Scientist: The target is a Tir chaperone (CesT) family protein from Caenimonas koreensis: MEPPLPPLEDAYRSLMEDLAQLVGLRSRPGSLHHTGNFKFNGVALTIALDSREGQLVQVFIDFGACPTEKALPVYKRLLEVNLLLGAQGSPRLALDPVTDRVVFTYSSALHGLTAQALLAGIEQAAGQASEWRESFFIDETPPARAQGGMFGMRHALHV

The starting design is an 87-residue minibinder: MDEDESLEEKLERAEKKLERIFKDNGLDPSGYEIVLNFIAFILIEENENYEGVTVEYEDKDGNKKNRVEYFFPDGSPKVYYTDPDFR

Where do they meet?

Colleague: Nothing here is measured; every structure and outcome comes from a structure prediction model. The binder's second helix lies across the target's strands, with binder Ile34 and Phe38 against target Phe60 and its neighbors. Binder Glu45 and Glu46 form salt bridges with target Lys39 and Arg101. The first helix rests against the target loop bearing Pro97 and Val98.

Scientist: What happens with Gly31Arg and Arg87Asn, both in binder loops?

Colleague: Predicted binding is reduced. The old residues only graze target Arg52 and Lys39, respectively, and the variant has no reliable placement. An arginine beside target Arg52 might be repelled, but either swap could be responsible.

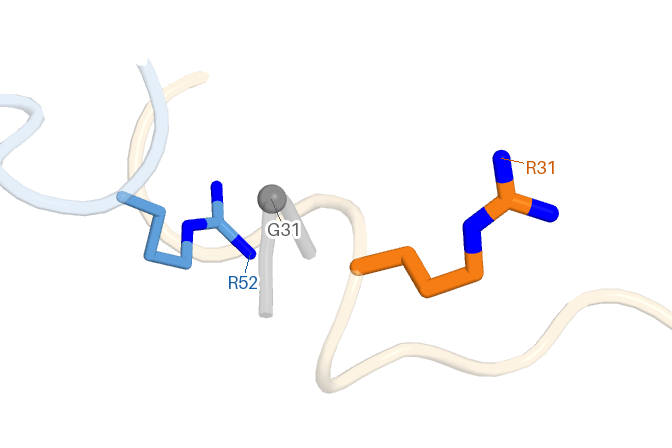
Gly31Arg beside target Arg52, with the old side chain in gray, the new one in orange and target residues in blue. The close-ups each come from a single predicted structure, whose polar contacts are dashed; the text counts only contacts that most of the models share.

Scientist: And Ile39Val with Asn63Lys?

Colleague: The modelled interaction gets much weaker. Binder Ile39, in the second helix, touches target Asp96 and Val98, while loop residue Asn63 has no lasting contact. Valine is a carbon shorter and may leave a gap, though the variant's position is too uncertain to tell.

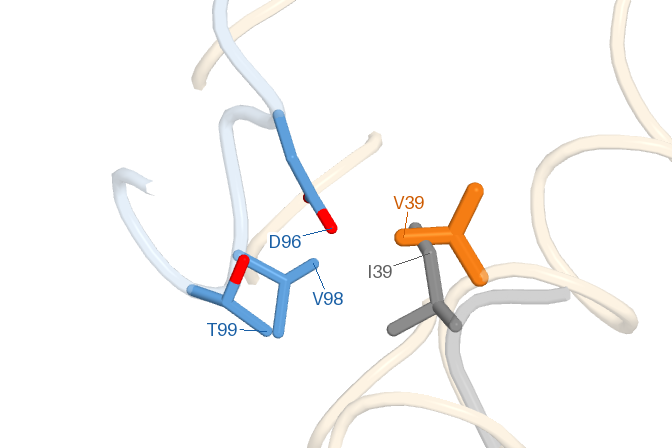
Ile39Val laid onto the earlier pose, with target Asp96, Val98 and Thr99.

Scientist: What about the loop swaps Gly31Asp and Pro84Glu?

Colleague: Predicted binding is essentially unchanged. Binder Asp31 forms a salt bridge with target Arg52, but Glu84 gives up proline's contact with target Leu25, and the binder shifts. Gain and loss may cancel, so the starting design remains the running best.

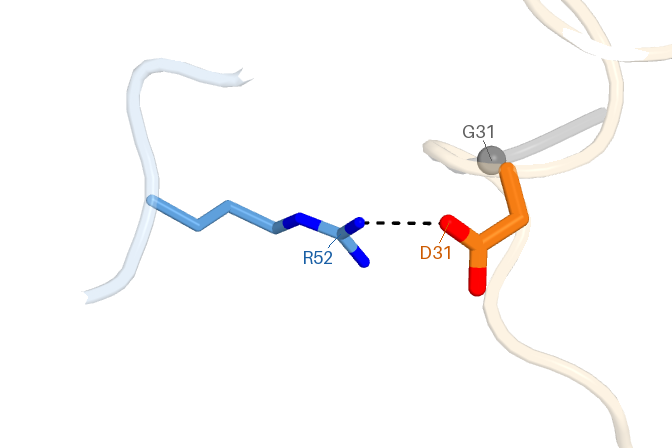
Gly31Asp with target Arg52.

Scientist: Next come Leu18Ile in the first helix and Ile34Met in the second.

Colleague: They leave the modelled interaction about as strong as before. In a shifted pose, binder Ile18 touches target Pro97 as well as Val98, and Met34 adds target Gln58 to Ala48, Asp50 and Phe60. Both positions seem to tolerate a similar hydrophobic side chain, but neither swap is kept.

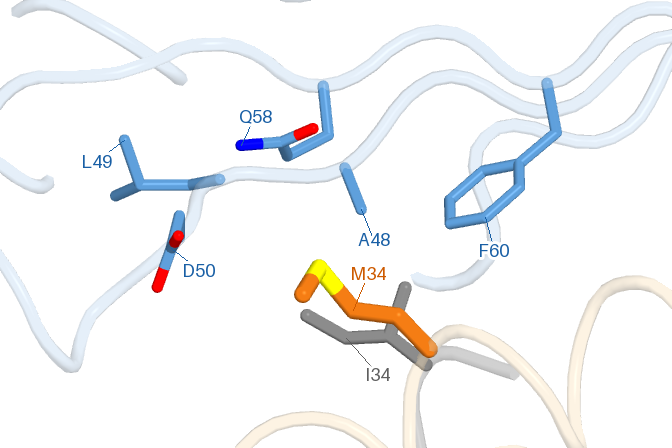
Ile34Met with target Ala48, Asp50, Gln58 and Phe60.

Scientist: How do Phe41Ile and Ile42Phe, neighbors in the second helix, fare?

Colleague: They are predicted to destabilize the complex severely. Binder Phe41 lies against target Asn37, Phe38 and Ala44, and Ile42 against target Asp62. The variant cannot be placed with confidence. Lost aromatic contact at 41 and crowding at 42 are both possible.

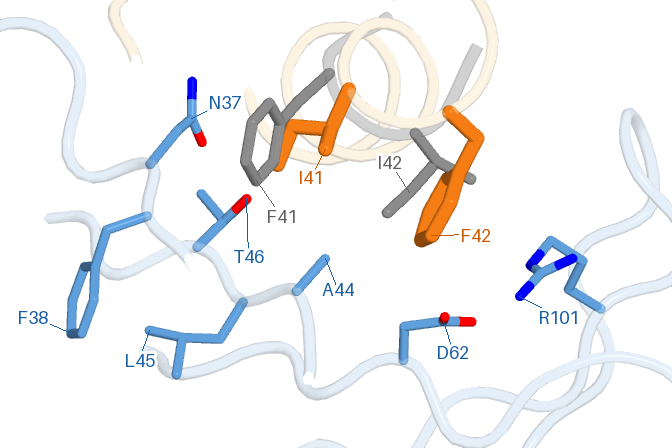
Phe41Ile and Ile42Phe with target Asn37, Phe38, Ala44 and Asp62.

Scientist: What do Val55Ala and Arg67Lys do in the binder's strands?

Colleague: Predicted binding is improved, and this becomes the running best. Neither old residue has a steady target contact. Now the pose shifts: binder Ala55 nestles against target Gly24 and Leu25, and the backbone of Lys67 hydrogen-bonds with target Asn41. Binder Phe71 also gains a backbone hydrogen bond with target Asn37, suggesting that the second strand pairs with a target strand. The smaller alanine may allow a closer approach, but the swaps share the credit.

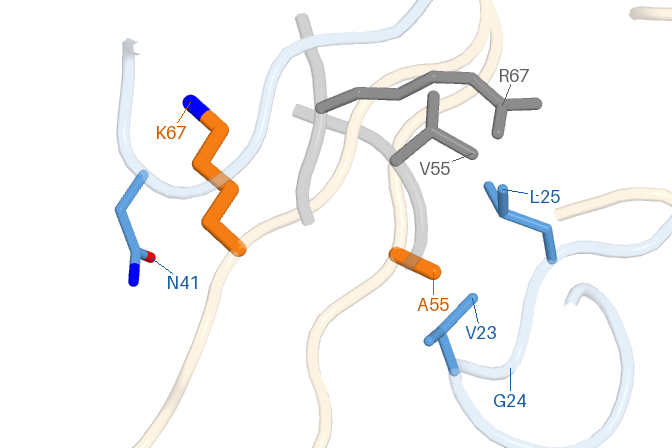
Val55Ala and Arg67Lys with target Gly24, Leu25 and Asn41, the old binder laid onto the new pose.

Scientist: On that background, what about Val35Glu and Leu43Gln in the second helix?

Colleague: The design is predicted to bind far worse. Binder Val35 touches target Phe60 and Leu43 touches target Thr99, whereas the variant finds no convincing pose. Burying a charge beside an aromatic ring could be costly, although the glutamine may contribute.

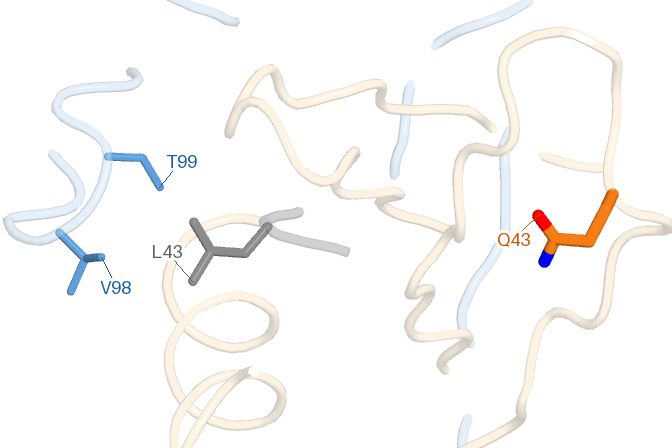
Leu43Gln laid onto the earlier pose, with target Val98 and Thr99.

Scientist: And Lys64Met with Tyr81Ile, both in loops?

Colleague: Predicted binding is sharply reduced. Binder Lys64 only brushes target Asn41, and Tyr81 has no steady partner here; neither replacement has one. Elsewhere, binder Ala55, Tyr57 and Val68 lose contacts with target Gly24, Leu119 and Leu25, respectively. The swapped residues' own contacts don't explain this.

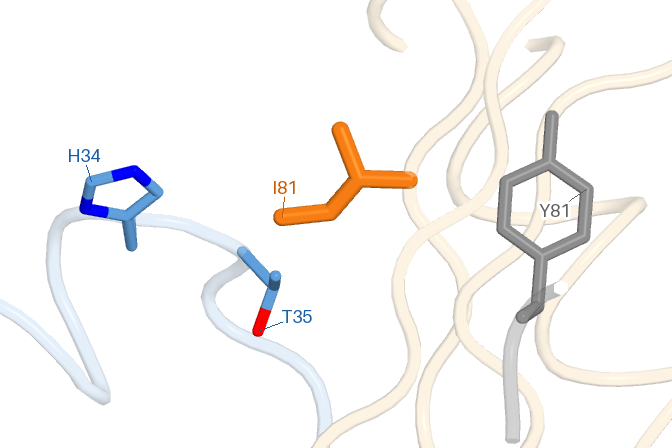
Tyr81Ile with target His34 and Thr35, the old binder laid onto the new pose.

Scientist: What follows from Thr54Val in the first strand and Glu69Arg in the second?

Colleague: A much weaker modelled interaction. Binder Glu69 lies against target Lys39 and shares a backbone hydrogen bond with it; Arg69 does neither, perhaps because like charges repel. Val54 loses threonine's slight contact with target Leu25, and the binder shifts, pulling Ala55 off the target.

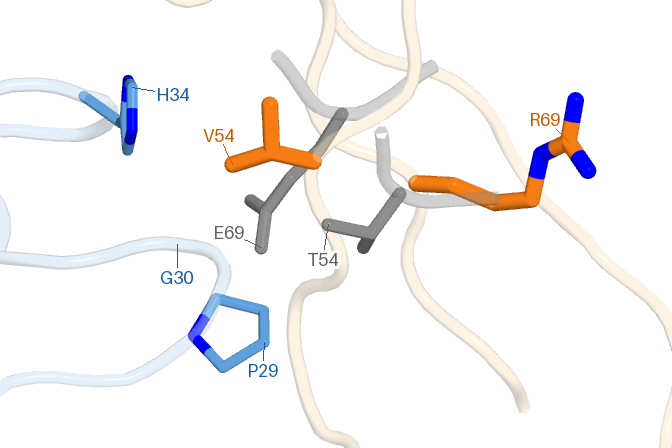
Glu69Arg and Thr54Val with target Pro29, Gly30 and His34, the old binder laid onto the new pose.

Scientist: How about Val68Ala with Phe86Leu?

Colleague: This pair is predicted to bind worse. Binder Val68, in the second strand, touches target Val23 and Leu25, but alanine reaches only Val23. Binder Phe71 also loses its backbone bond to target Asn37. Loop position 86 has no steady contact either way, so a poorly filled hydrophobic patch at 68 is the likelier cause.

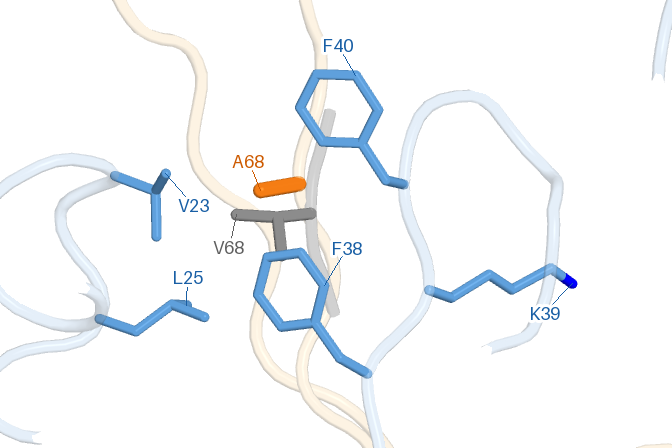
Val68Ala with target Val23, Leu25, Phe38 and Phe40.

Scientist: Then Leu43Phe with Phe71Arg?

Colleague: The prediction is a greatly destabilized complex, with no dependable pose. Besides its backbone bond, binder Phe71 lies along target Asn37, Phe38 and Lys39. Arginine would remove the ring and bring positive charge near that lysine. Phenylalanine at 43 might also fit poorly against target Thr99.

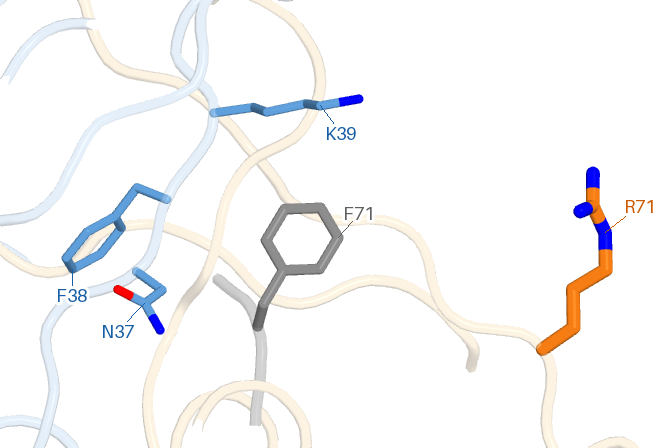
Phe71Arg laid onto the earlier pose, with target Asn37, Phe38 and Lys39.

Scientist: What does the step with Gly31Met and Leu43Arg give?

Colleague: Predicted binding holds about level, and the running best stands. Binder Met31 keeps the backbone hydrogen bond that glycine makes to target Arg52 and also leans against that residue. Arg43 still touches target Thr99, possibly through its hydrocarbon stem, so leucine does not appear essential there.

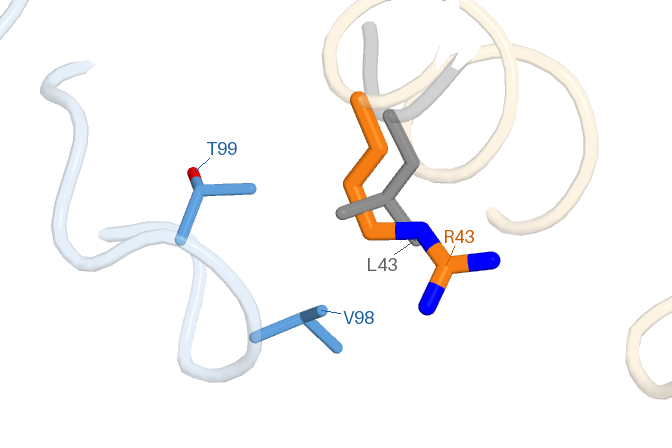
Leu43Arg with target Val98 and Thr99.

Scientist: And Phe38Asn with Glu56Leu?

Colleague: The modelled interaction gets far weaker. Binder Phe38 sits amid target Thr46, Phe60, Asp62 and Val103, a space that small, polar asparagine would probably fill badly. Glu56, in the first strand, merely skims target Val23. Losing the ring is the likelier cause, but the variant's placement is unreliable.

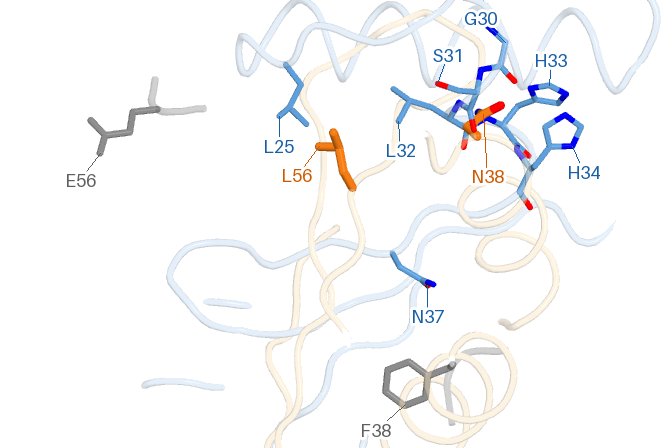
Phe38Asn and Glu56Leu laid onto the earlier pose, with target Leu25, Leu32, His34 and Asn37.

Scientist: What about Phe41Tyr together with Val68Ala?

Colleague: Predicted binding is heavily reduced. Binder Tyr41 keeps phenylalanine's partners, target Asn37, Phe38 and Ala44, but the pose moves, and Ala68 and Ala55 lose their hold. This is a larger drop than in the earlier Val68Ala step, so the added hydroxyl may compound the damage.

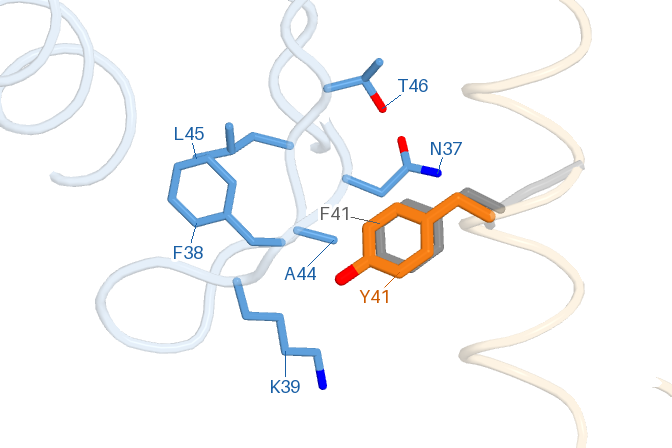
Phe41Tyr with target Asn37, Phe38 and Ala44.

Scientist: How do Glu56Trp and Lys67Arg turn out?

Colleague: That variant is predicted to bind much worse, and its position is uncertain. It restores arginine where binder Lys67 bonds with target Asn41, and puts a bulky ring near target Val23. Both hydrophobic replacements of Glu56 accompany large predicted losses, though neither comes alone.

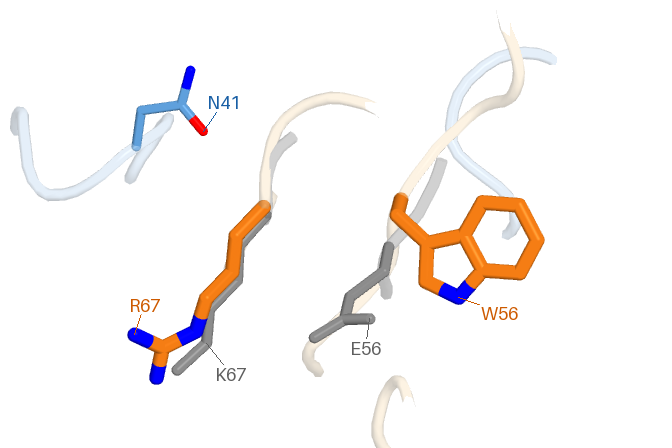
Lys67Arg and Glu56Trp with target Asn41.

Scientist: And Leu18Val with Tyr57Ala?

Colleague: The modelled interaction gets weaker. Binder Tyr57, in the first strand, contacts target Val23, Phe40, Leu119 and Glu123, and hydrogen-bonds to that glutamate. Alanine loses all of this, while Val18 hardly reaches target Val98. Both side chains are probably too short.

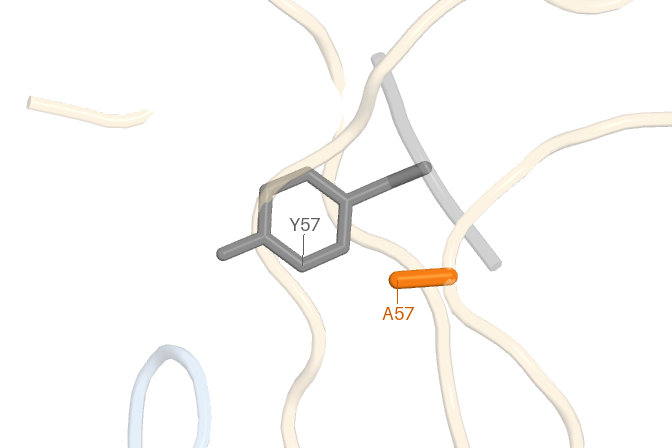
Tyr57Ala, the old binder laid onto the new pose, with no target residue close enough to draw.

Scientist: What happens with Phe41Ile and Tyr70Ala?

Colleague: Predicted binding is greatly improved, making this the running best. Binder Ile41 retains only target Asn37. In the second strand, Ala70 keeps target Phe38 but gives up tyrosine's contacts with target Leu25 and Leu32 and its hydrogen bond to the Ser31 backbone. Binder Tyr50 gains a hydrogen bond to target Lys39. The contacts alone hardly explain the gain; removing two rings may let helix and strand settle better. Phe41Ile also appears in the earlier, unfavorable step with Ile42Phe, so either that partner was the problem or the background matters.

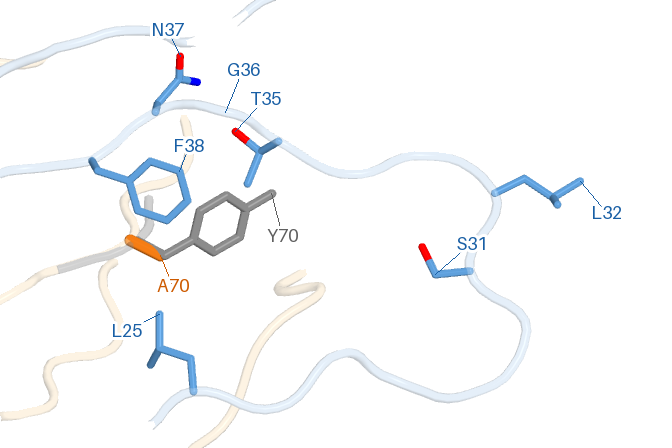
Tyr70Ala with target Leu25, Ser31, Leu32 and Phe38.

Scientist: From there, what do Glu69Thr and Ala70Asn do?

Colleague: They are predicted to destabilize the complex strongly. Binder Thr69 keeps the backbone bond to target Lys39 but loses the side-chain contact, and Tyr50's bond to that lysine disappears. Asn70 touches target Leu25 as well as Phe38, placing a polar amide against hydrophobic groups. That mismatch or the lost negative charge could be the cause.

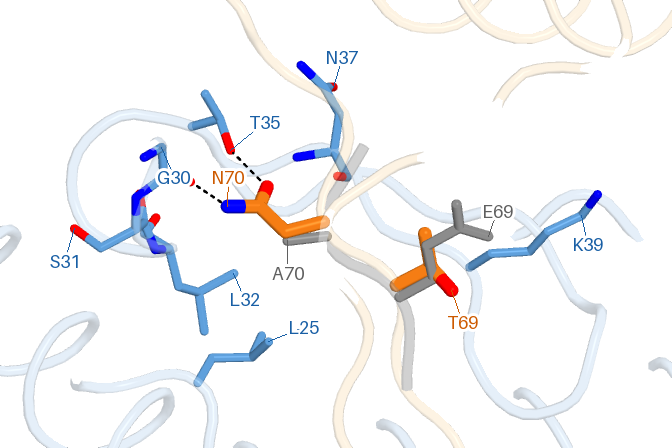
Ala70Asn and Glu69Thr with target Leu25, Asn37 and Lys39.

Scientist: Which design is best overall?

Colleague: The one carrying Phe41Ile, Val55Ala, Arg67Lys and Tyr70Ala, which has a confidently modelled interface and is predicted to bind far better than the start: MDEDESLEEKLERAEKKLERIFKDNGLDPSGYEIVLNFIAIILIEENENYEGVTAEYEDKDGNKKNKVEAFFPDGSPKVYYTDPDFR

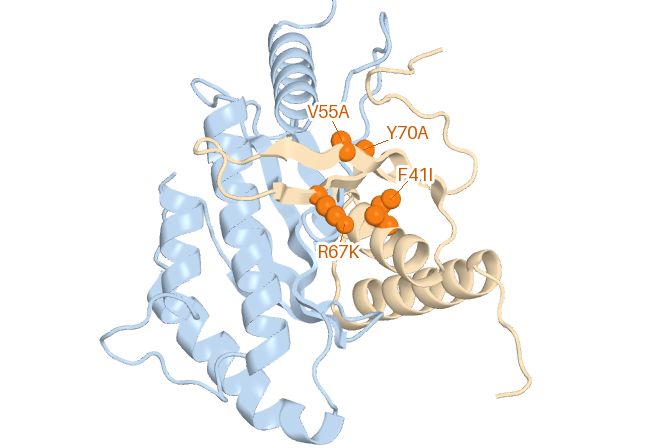
The final complex, with the target in pale blue, the binder in pale orange and side chains that differ from the start as orange spheres.

Scientist: So what does this target want from a binder?

Colleague: The predictions favor a hydrophobic helix face alongside a paired strand, though the swaps come in twos and single-position preferences are inferences. On the helix, they favor an aromatic at binder 38 and aliphatic side chains at 34, 35, 39 and 42, covering the target around Phe60, Asp62 and Val98. Binder Glu45 and Glu46 complement target Lys39 and Arg101.

The binder's strand from Lys67 to Phe71 should bond, backbone to backbone, with target Asn37, Lys39 and Asn41, keeping glutamate at 69 and a ring at 71. Binder Val68 and Tyr57 fill the patch around target Val23 and Phe40. Alanine at binder 55 and 70, with isoleucine at 41, is favored over the larger originals, while 31 and 43 accept some variety.

The predictions argue against positive charge near target Lys39, polar groups at binder 35 or 38, hydrophobic residues at 56, and shortening 39, 57 or 68. They also suggest that extra contacts alone do not make a better design.